# Fitting a minibinder to a DinB-like protein

How does a small helical protein grip a surface made largely of loops? This site, on a DinB-like domain-containing protein from a Chloroflexota bacterium, mixes glycine-rich backbone with aromatic rings and charges of both signs. A binder has to cover the greasy patches while supplying partners for the polar groups it buries.

The target: MSLQSTYDEQVSAMATMLAQQVGSLDDATLAKRPGPALNPIGFIQWHILRIWDLDLNLLIKGGAPETDAWHRGGYGDEIGYEPIGIGPGGTGLGFGYTDAEVDAVPYRADVLSRYQQQLVDETKSYLAGATNEDLQRAFELRGEPTSVAGRLQHVVAHSWNHIGEIRLTKGLLGYPDPTTPPRS

The starting binder, 64 residues long: SKYKEVIAFLKDYLISQGLYRPDDPKIILAFLMMYEEEDLAAMSGEEIVEKYYKVRENYYRRGI

Folding the sequences together gives this model.
């Protein structure tokens, strides 16, 4: 099995689980906080996708923030929302958001679903054209060493961590987890 | 680089206060994604610590 097919399989498995966890949720449910100190599911999903977009389109591919999948998909224009920048870099990742800024994101299930599928498609397209040398390319991220493979691993691991948060949040809101046996 | 200076500063400061935790390396990276080097260079050490603590508080309160 190649490195490319291994990363494709890992990203596909993660994206399938994410879609399964959120695919039945409407906009109101995505926006609902399970408690004052907790994130709505829509914010968690949005954060997963924003970090994925950063890793793939900015860090791996070297693009500018205004050329990422969010902007190329026209989603911001569709829902009237531009991701709030975090400082002068302006990437809008969810870090440092106030509760009001979290609540201001228009969590549209149809938009998040299309944004996610675009990132799946673009990741698979990248992997189909990447050489082993491309995957091993090293660089610095904010002063720390990393690589293209390291960013792909980060997409997978970061997303799985937050999928666990989504599953817990669904339980707190009373929604069944389709991958967990029914409680008796 | 200024990023490396801030990483070392925050780590040393947190260790000196007995507050350094296993999650701090990744929270520091999340914090640094919020700023360019010029922004960090314009901040005092006190301002950097204050802003970092707010990011870390959000991390422990809600994971993001």
């Amino acid at each position: 099995m190649s490195l490319q097919s291994t990363y494709d399989e890992q990203v596909s498995a993660m994206a399938t689980m994410l879609a399964q966890q959120v695919g039945s949720l409407d906009d109101a449910t995505l926006a609902k906080r399970p408690g004052p100190a907790l994130n709505p599911i829509g914010f968690i999903q949005w954060h997963i996708l924003r970090i994925w977009d950063l890793d793939l389109n900015l860090l791996i591919k070297g693009g500018a923030p205004e050329t990422d999948a969010w902007h190329r998909g026209g989603y911001g224009d569709e829902i009237g929302y531009e991701p709030i920048g975090i400082g002068p870099g302006g990437t809008g990742l969810g870090f440092g958001y106030t509760d009001a800024e979290v609540d201001a994101v228009p969590y549209r299930a149809d938009v998040l679903s299309r944004y996610q599928q675009q990132l799946v498609d673009e990741t698979k397209s990248y992997l189909a054209g990447a050489t082993n040398e491309d995957l091993q390319r090293a660089f610095e991220l904010r002063g720390e060493p990393t690589s293209v493979a390291g960013r792909l691993q980060h997409v997978v691991a970061h997303s799985w961590n937050h999928i666990g948060e989504i599953r817990l949040t669904k339980g707190l809101l009373g929604y069944p987890d389709p991958t967990t046996p029914p409680r008796s | 680089s200024k990023y490396k200076e801030v990483i070392a500063f925050l780590k040393d400061y947190l260790i000196s206060q007995g507050l350094y935790r296993p999650d701090d390396p990744k929270i520091i990276l999340a914090f640094l994604m919020m700023y360019e080097e010029e922004d960090l260079a314009a901040m005092s050490g006190e301002e950097i610590v204050e802003k970092y603590y707010k990011v870390r508080e959000n991390y422990y309160r809600r994971g993001i």

Every structure and binding outcome here is a model's prediction, with nothing measured. Each variant is built on the working design, the best so far, and compared with it.

## The two main contact regions

What does R62L do at the end of the binder's fourth helix?

Prediction: The replacement is deleterious. Binder Arg62 forms a salt bridge with target Asp99 and hydrogen bonds to target Asn39 and the Tyr97 backbone. Leucine only grazes Asn39 and Tyr97. Its hydrocarbon side chain offers neither charge nor hydrogen bond donors, which probably explains the loss.

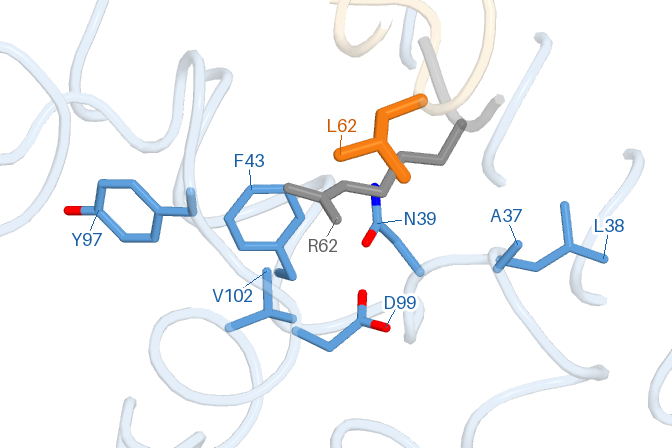
R62L near target Asn39, Tyr97 and Asp99, with the old side chain gray, the new one orange and target residues blue. Only one of the repeated predictions is pictured each time, with dashes for its possible hydrogen bonds; only those that persist from model to model count as bonds in the text.

How does L29D fare in the second helix?

Prediction: This variant is less likely to bind. Binder Leu29 lies against target Leu141 and Arg142. Aspartate trades that packing for a salt bridge to Arg142, while binder Tyr3 and Leu32 lose their hydrogen bonds to the same arginine. The new charge pair apparently cannot repay what it disrupts.

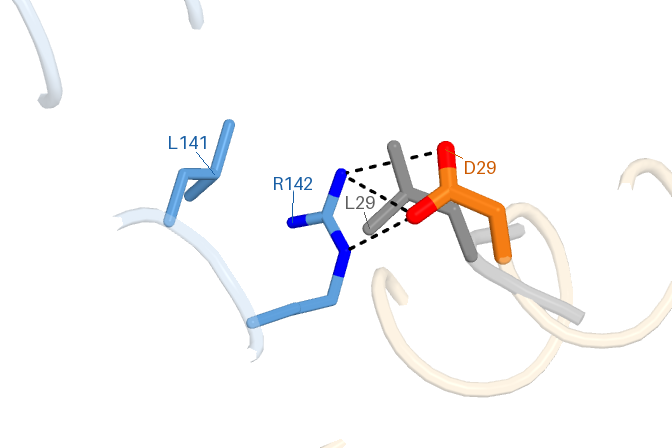
L29D beside target Leu141 and Arg142.

What if L29A and L32S in the second helix join R61E and R62D in the fourth?

Prediction: The combination is very harmful, and the model cannot place the binder reliably. Both binder leucines had packed against target Arg142, and both arginines had paired with target Asp99. Shrinking the former and reversing the charge of the latter plausibly weakens both regions, though the blame cannot be divided.

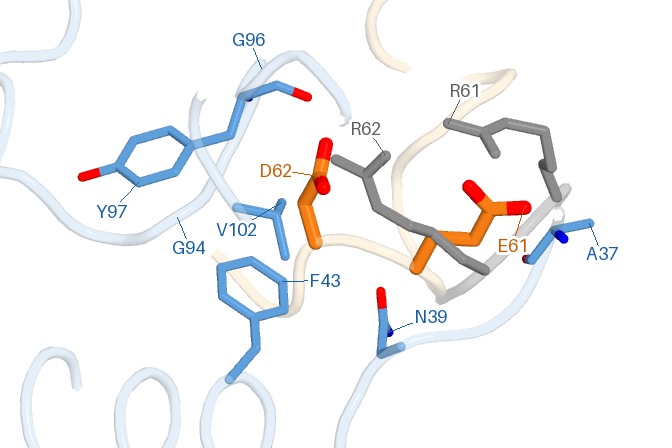
R62D and R61E overlaid on the earlier pose, near target Ala37, Asn39 and Tyr97.

And K4W in the first helix, with A30F, L32R and M33V in the second?

Prediction: Binding becomes far less likely, with no dependable pose. Tryptophan cannot reproduce binder Lys4's salt bridge to target Glu140. Phenylalanine adds bulk where Ala30 met target Phe95, arginine brings like charge toward target Arg142, and valine lacks Met33's reach toward target Leu54 and Leu141. Any of these could contribute.

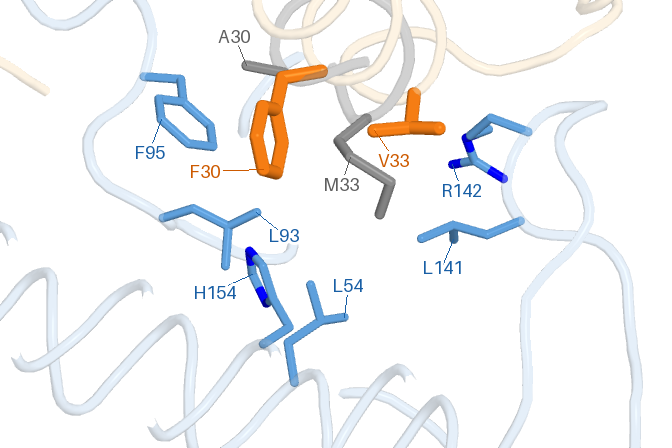
M33V and A30F overlaid on the earlier pose, with target Leu54, Phe95, Leu141 and Arg142.

## The fourth helix and the loops across the interface

What happens with Y59V in the fourth helix?

Prediction: It is beneficial, and this variant becomes the working design. Neither tyrosine nor valine holds a steady contact with the target, and some packing elsewhere is lost, including binder Leu29 against target Leu141. The contacts do not explain the gain. A smaller side chain may let the binder settle differently.

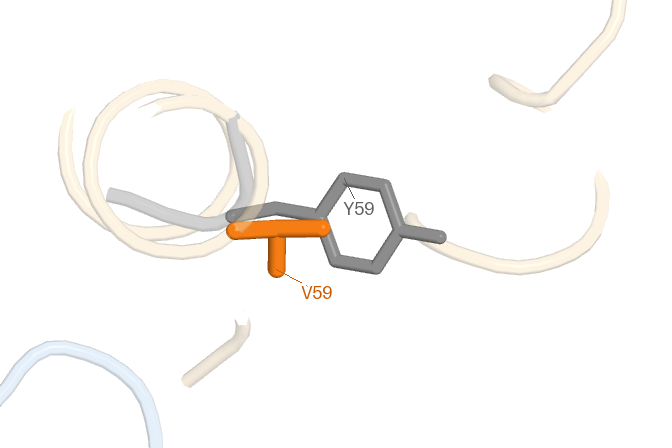
Y59V, with no target residue close enough to draw.

What comes of Y3Q and K4Q in the first helix, M33I in the second and Y35K in the following loop?

Prediction: Together they are strongly deleterious, leaving the pose uncertain. Binder Tyr3, Met33 and Tyr35 had all hydrogen bonded to target Arg142, the latter two through backbone, and Lys4 had paired with target Glu140. Removing aromatic surface and adding a lysine near Arg142 may unsettle this cluster, but no single cause is isolated.

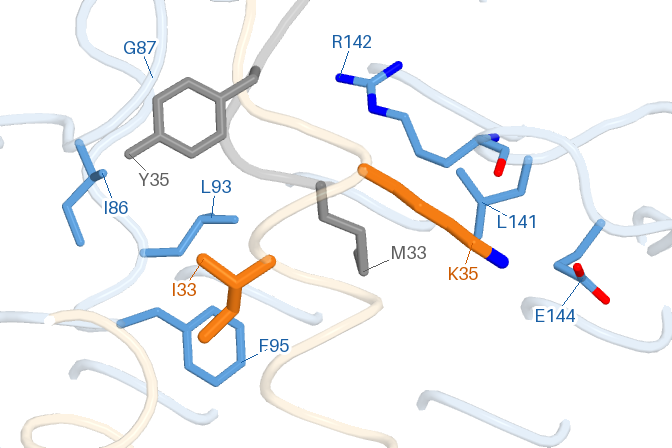
M33I and Y35K overlaid on the earlier pose, near target Ile86, Leu141 and Arg142.

How about G63A in the binder's tail?

Prediction: The added methyl group is harmful. Binder Gly63 brushes target His162 and Glu165, whereas alanine brushes only His162. Binder Asn58 also loses its hydrogen bond to the target Tyr97 backbone. Glycine permits backbone angles that alanine resists, and the tail may need that freedom.

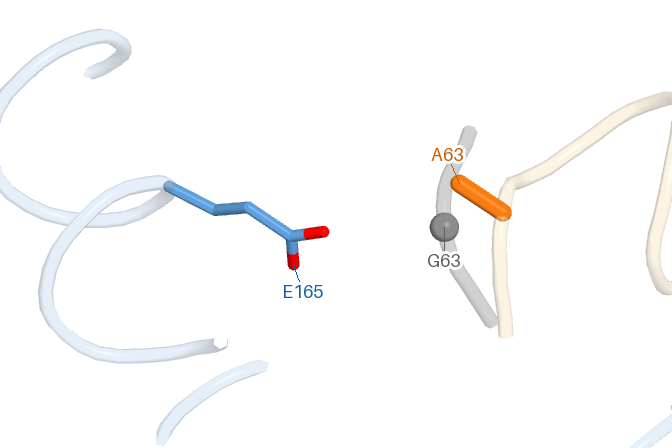
G63A near target Glu165.

What do I7E, M34L, D39I and R62W, one in each helix, do together?

Prediction: The variant is much less likely to bind and has no convincing pose. Glutamate puts a negative charge where binder Ile7 touched target Glu144, and tryptophan cannot recreate Arg62's salt bridge to target Asp99. Binder Met34 had packed against target Leu93 and Phe95, while Asp39 had no lasting contact. The electrostatic changes are reasonable suspects, though unproven.

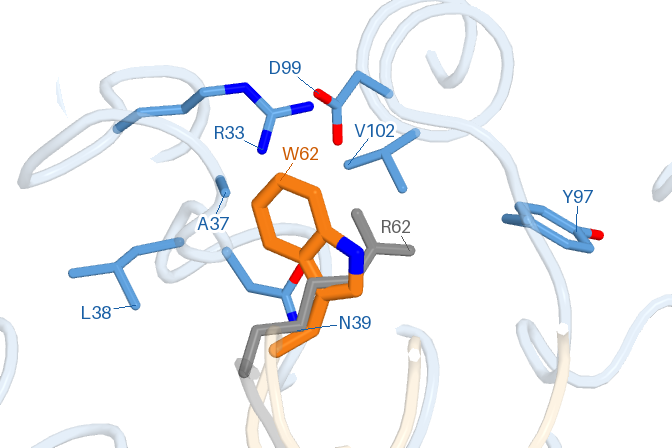
R62W overlaid on the earlier pose, among target Arg33, Asn39, Tyr97 and Asp99.

What about M34L and neighboring Y35M, with Y3R and R61M in the outer helices?

Prediction: This set is severely deleterious, and no reliable complex emerges. Arginine introduces possible repulsion where binder Tyr3 contacted target Arg142. The replacements at 34 and 35 reshape the surface facing target Ile86, Leu93 and Phe95, while binder Arg61 had hardly engaged the target. Their separate effects remain unknown.

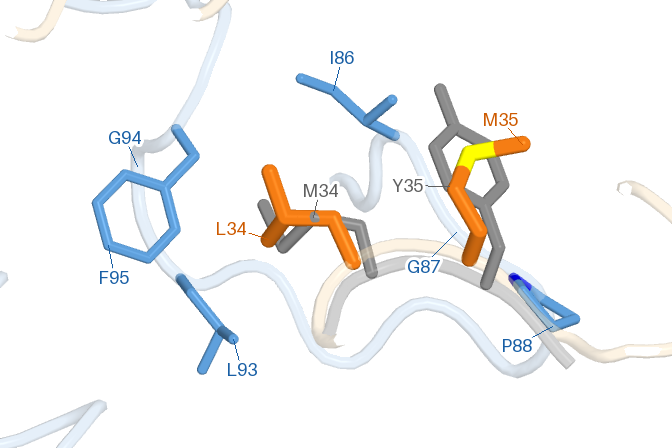
M34L and Y35M overlaid on the earlier pose, beside target Ile86, Leu93 and Phe95.

How do I7R in the first helix, A30V in the second, N58S in the fourth and I64V at the tip combine?

Prediction: They are highly beneficial, and all four enter the working design alongside Val59. Where binder Ile7 simply packed against target Glu144, arginine adds a salt bridge to it and a hydrogen bond to the target Arg142 backbone. Val30 keeps alanine's contact with target Phe95, using a larger nonpolar side chain.

At the other end, binder Ser58 rests against target Gly96, giving up asparagine's hydrogen bond to the Tyr97 backbone. Val64 retains packing with target Phe43, His47 and Phe95, loses Ile44 and His162, and gains a backbone hydrogen bond with Gly96. Better charge pairing and a closer backbone fit could both matter, but the credit belongs to the set.

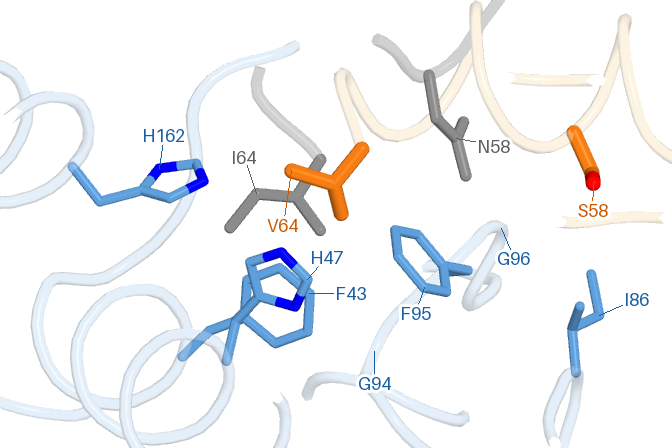
I64V and N58S near target Phe43, His47, Phe95 and Gly96.

## The second helix and its surroundings

What does P25E do early in the second helix?

Prediction: It is very harmful, although neither residue steadily touches the target. Farther along, binder Met33 loses its packing on target Pro88 and its backbone hydrogen bond to Arg142, and Met34 leaves target Ile86. Proline's rigid ring may help position the helix that carries these contacts.

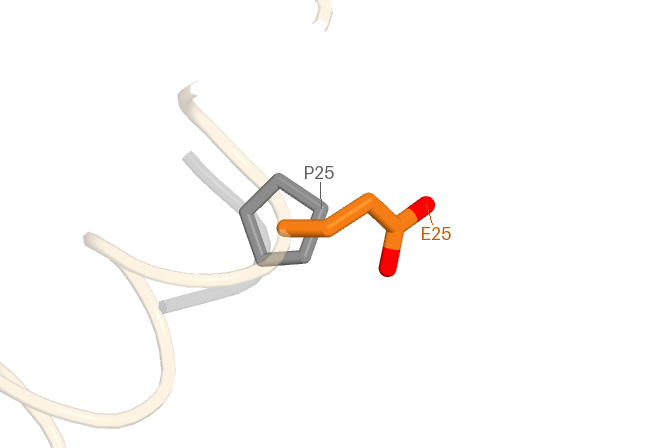
P25E, with no target residue within drawing range.

And V30I, in the middle of that helix?

Prediction: The replacement is neutral, so the working design keeps valine. Both branched side chains pack against target Phe95. There seems to be room for the extra carbon, but little to gain from it.

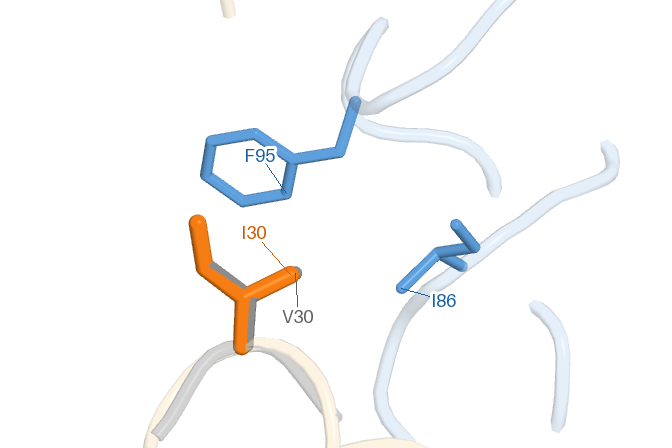
V30I beside target Ile86 and Phe95.

How does V59F fare over in the fourth helix?

Prediction: Binding is far less likely. Binder Val59 now lightly touches target Gly96, while phenylalanine makes no steady contact. Binder Val55 loses target Ile86, Arg62 loses Gly96, and Met33 loses its backbone bond to Arg142. Since valine also outperforms tyrosine here, an aromatic ring may interfere indirectly with how the binder sits.

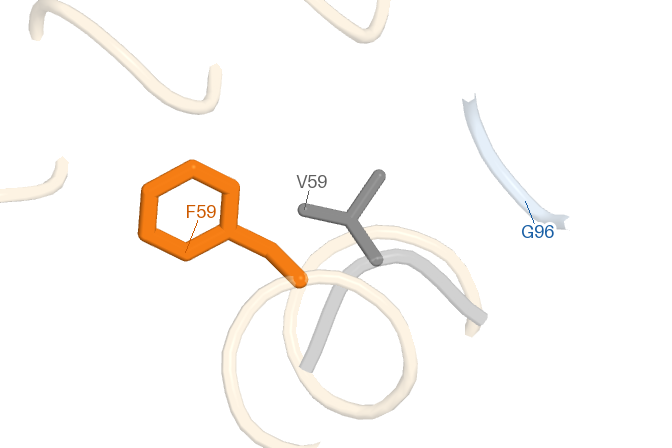
V59F near target Gly96.

## The charged contacts and nearby packing

What follows from E36G in the loop after the second helix?

Prediction: The change is deleterious. Binder Glu36 forms a salt bridge with target Arg142, which glycine scarcely touches. Binder Met33 also loses its backbone bond to that arginine. Both the missing charge and a floppier loop could be responsible.

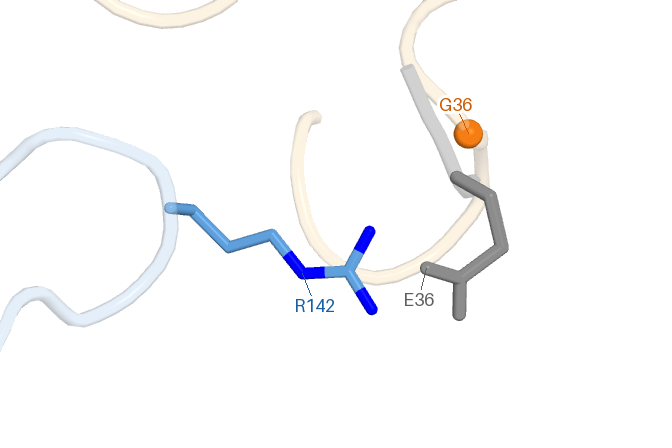
E36G beside target Arg142.

What does R62A do at the end of the fourth helix?

Prediction: It is strongly harmful. By now, binder Arg62 packs against target Phe43, Gly96 and Val102 in addition to bonding with Asn39, Tyr97 and Asp99. Alanine makes only glancing contact with Asn39 and Glu165. The pose shifts, and binder Leu32 and Met33 lose their backbone bonds to target Arg142. Together with R62L, this suggests that arginine's long reach and charged tip anchor the binder, despite the like charge of nearby target Arg33.

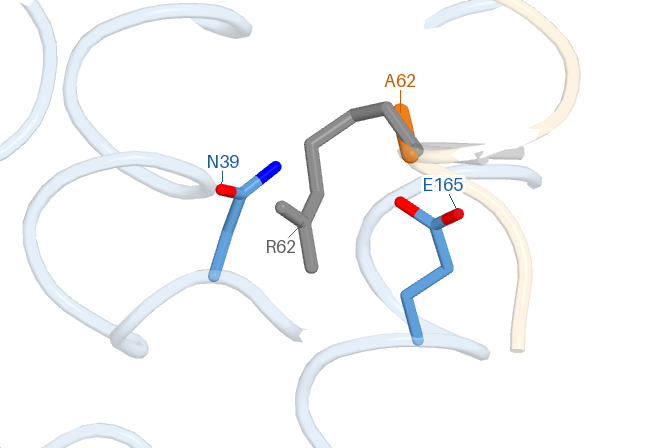
R62A near target Asn39 and Glu165, with the earlier binder overlaid on the new pose.

What about M34H at the end of the second helix?

Prediction: This variant is much less likely to bind, and the model finds no trustworthy placement. Binder Met34 had packed against target Ile86. A rigid, polar imidazole is probably a poor substitute for a flexible, greasy chain there. Leucine at this position also fares badly, though only in combinations that obscure its role.

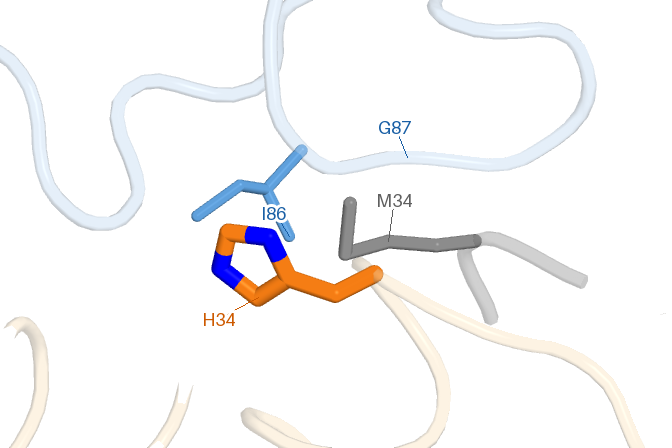
M34H overlaid on the earlier pose, near target Ile86 and Gly87.

How does L32Y fare in the same helix?

Prediction: It is highly deleterious. Tyrosine still packs against target Arg142 but loses the backbone hydrogen bond that binder Leu32 made to it. Binder Arg7 loses its hydrogen bond to that residue too, and Leu29 loses its packing there. The larger ring seems to disturb an arrangement that several residues share.

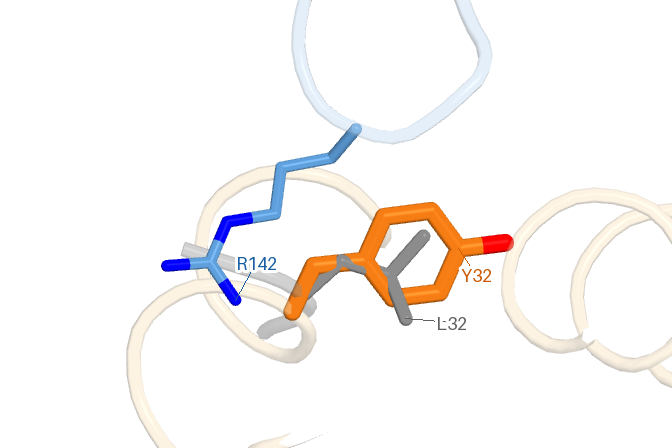
L32Y against target Arg142.

## What this target wants

The best design overall carries I7R, A30V, N58S, Y59V and I64V. It is predicted to be far more likely to bind than the starting design, and the model is confident in its interface.

The final sequence: SKYKEVRAFLKDYLISQGLYRPDDPKIILVFLMMYEEEDLAAMSGEEIVEKYYKVRESVYRRGV

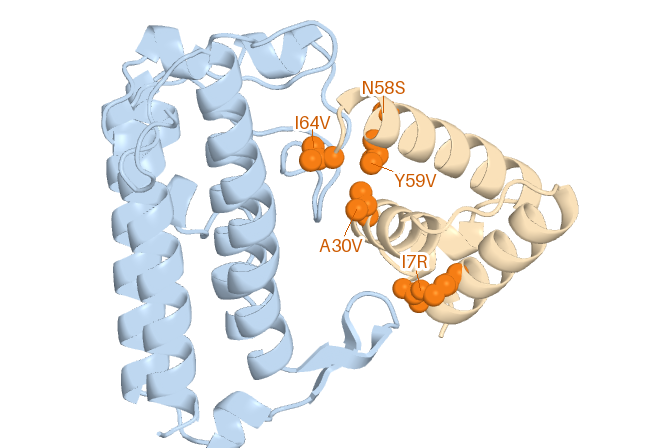
The final complex, with the target pale blue, the binder pale orange and side chains changed from the start shown as orange spheres.

The predictions favor surrounding target Arg142 with both packing and polar partners: binder leucines at 29 and 32, glutamate at 36, and backbone hydrogen bonds from 32, 33 and 35. Binder Tyr3 adds packing, while Lys4 and Arg7 pair with target Glu140 and Glu144, although these three are never tested alone.

In the other region, they favor arginine at binder position 62, reaching target Asn39, Tyr97 and Asp99, followed by a flexible Gly63. Small residues at 58 and 64 fit against target Gly96, with support only as part of a combination. Between the regions, the modelled interface is nonpolar, with valine or isoleucine at 30 and methionine at 33 against target Phe95, and methionine at 34 against target Ile86.

The predictions argue against stripping the charge from binder position 62 or 36, and against aspartate at 29, tyrosine at 32 or histidine at 34. They also favor keeping Pro25 and avoiding an aromatic ring at 59, two positions that matter with little or no direct contact with the target.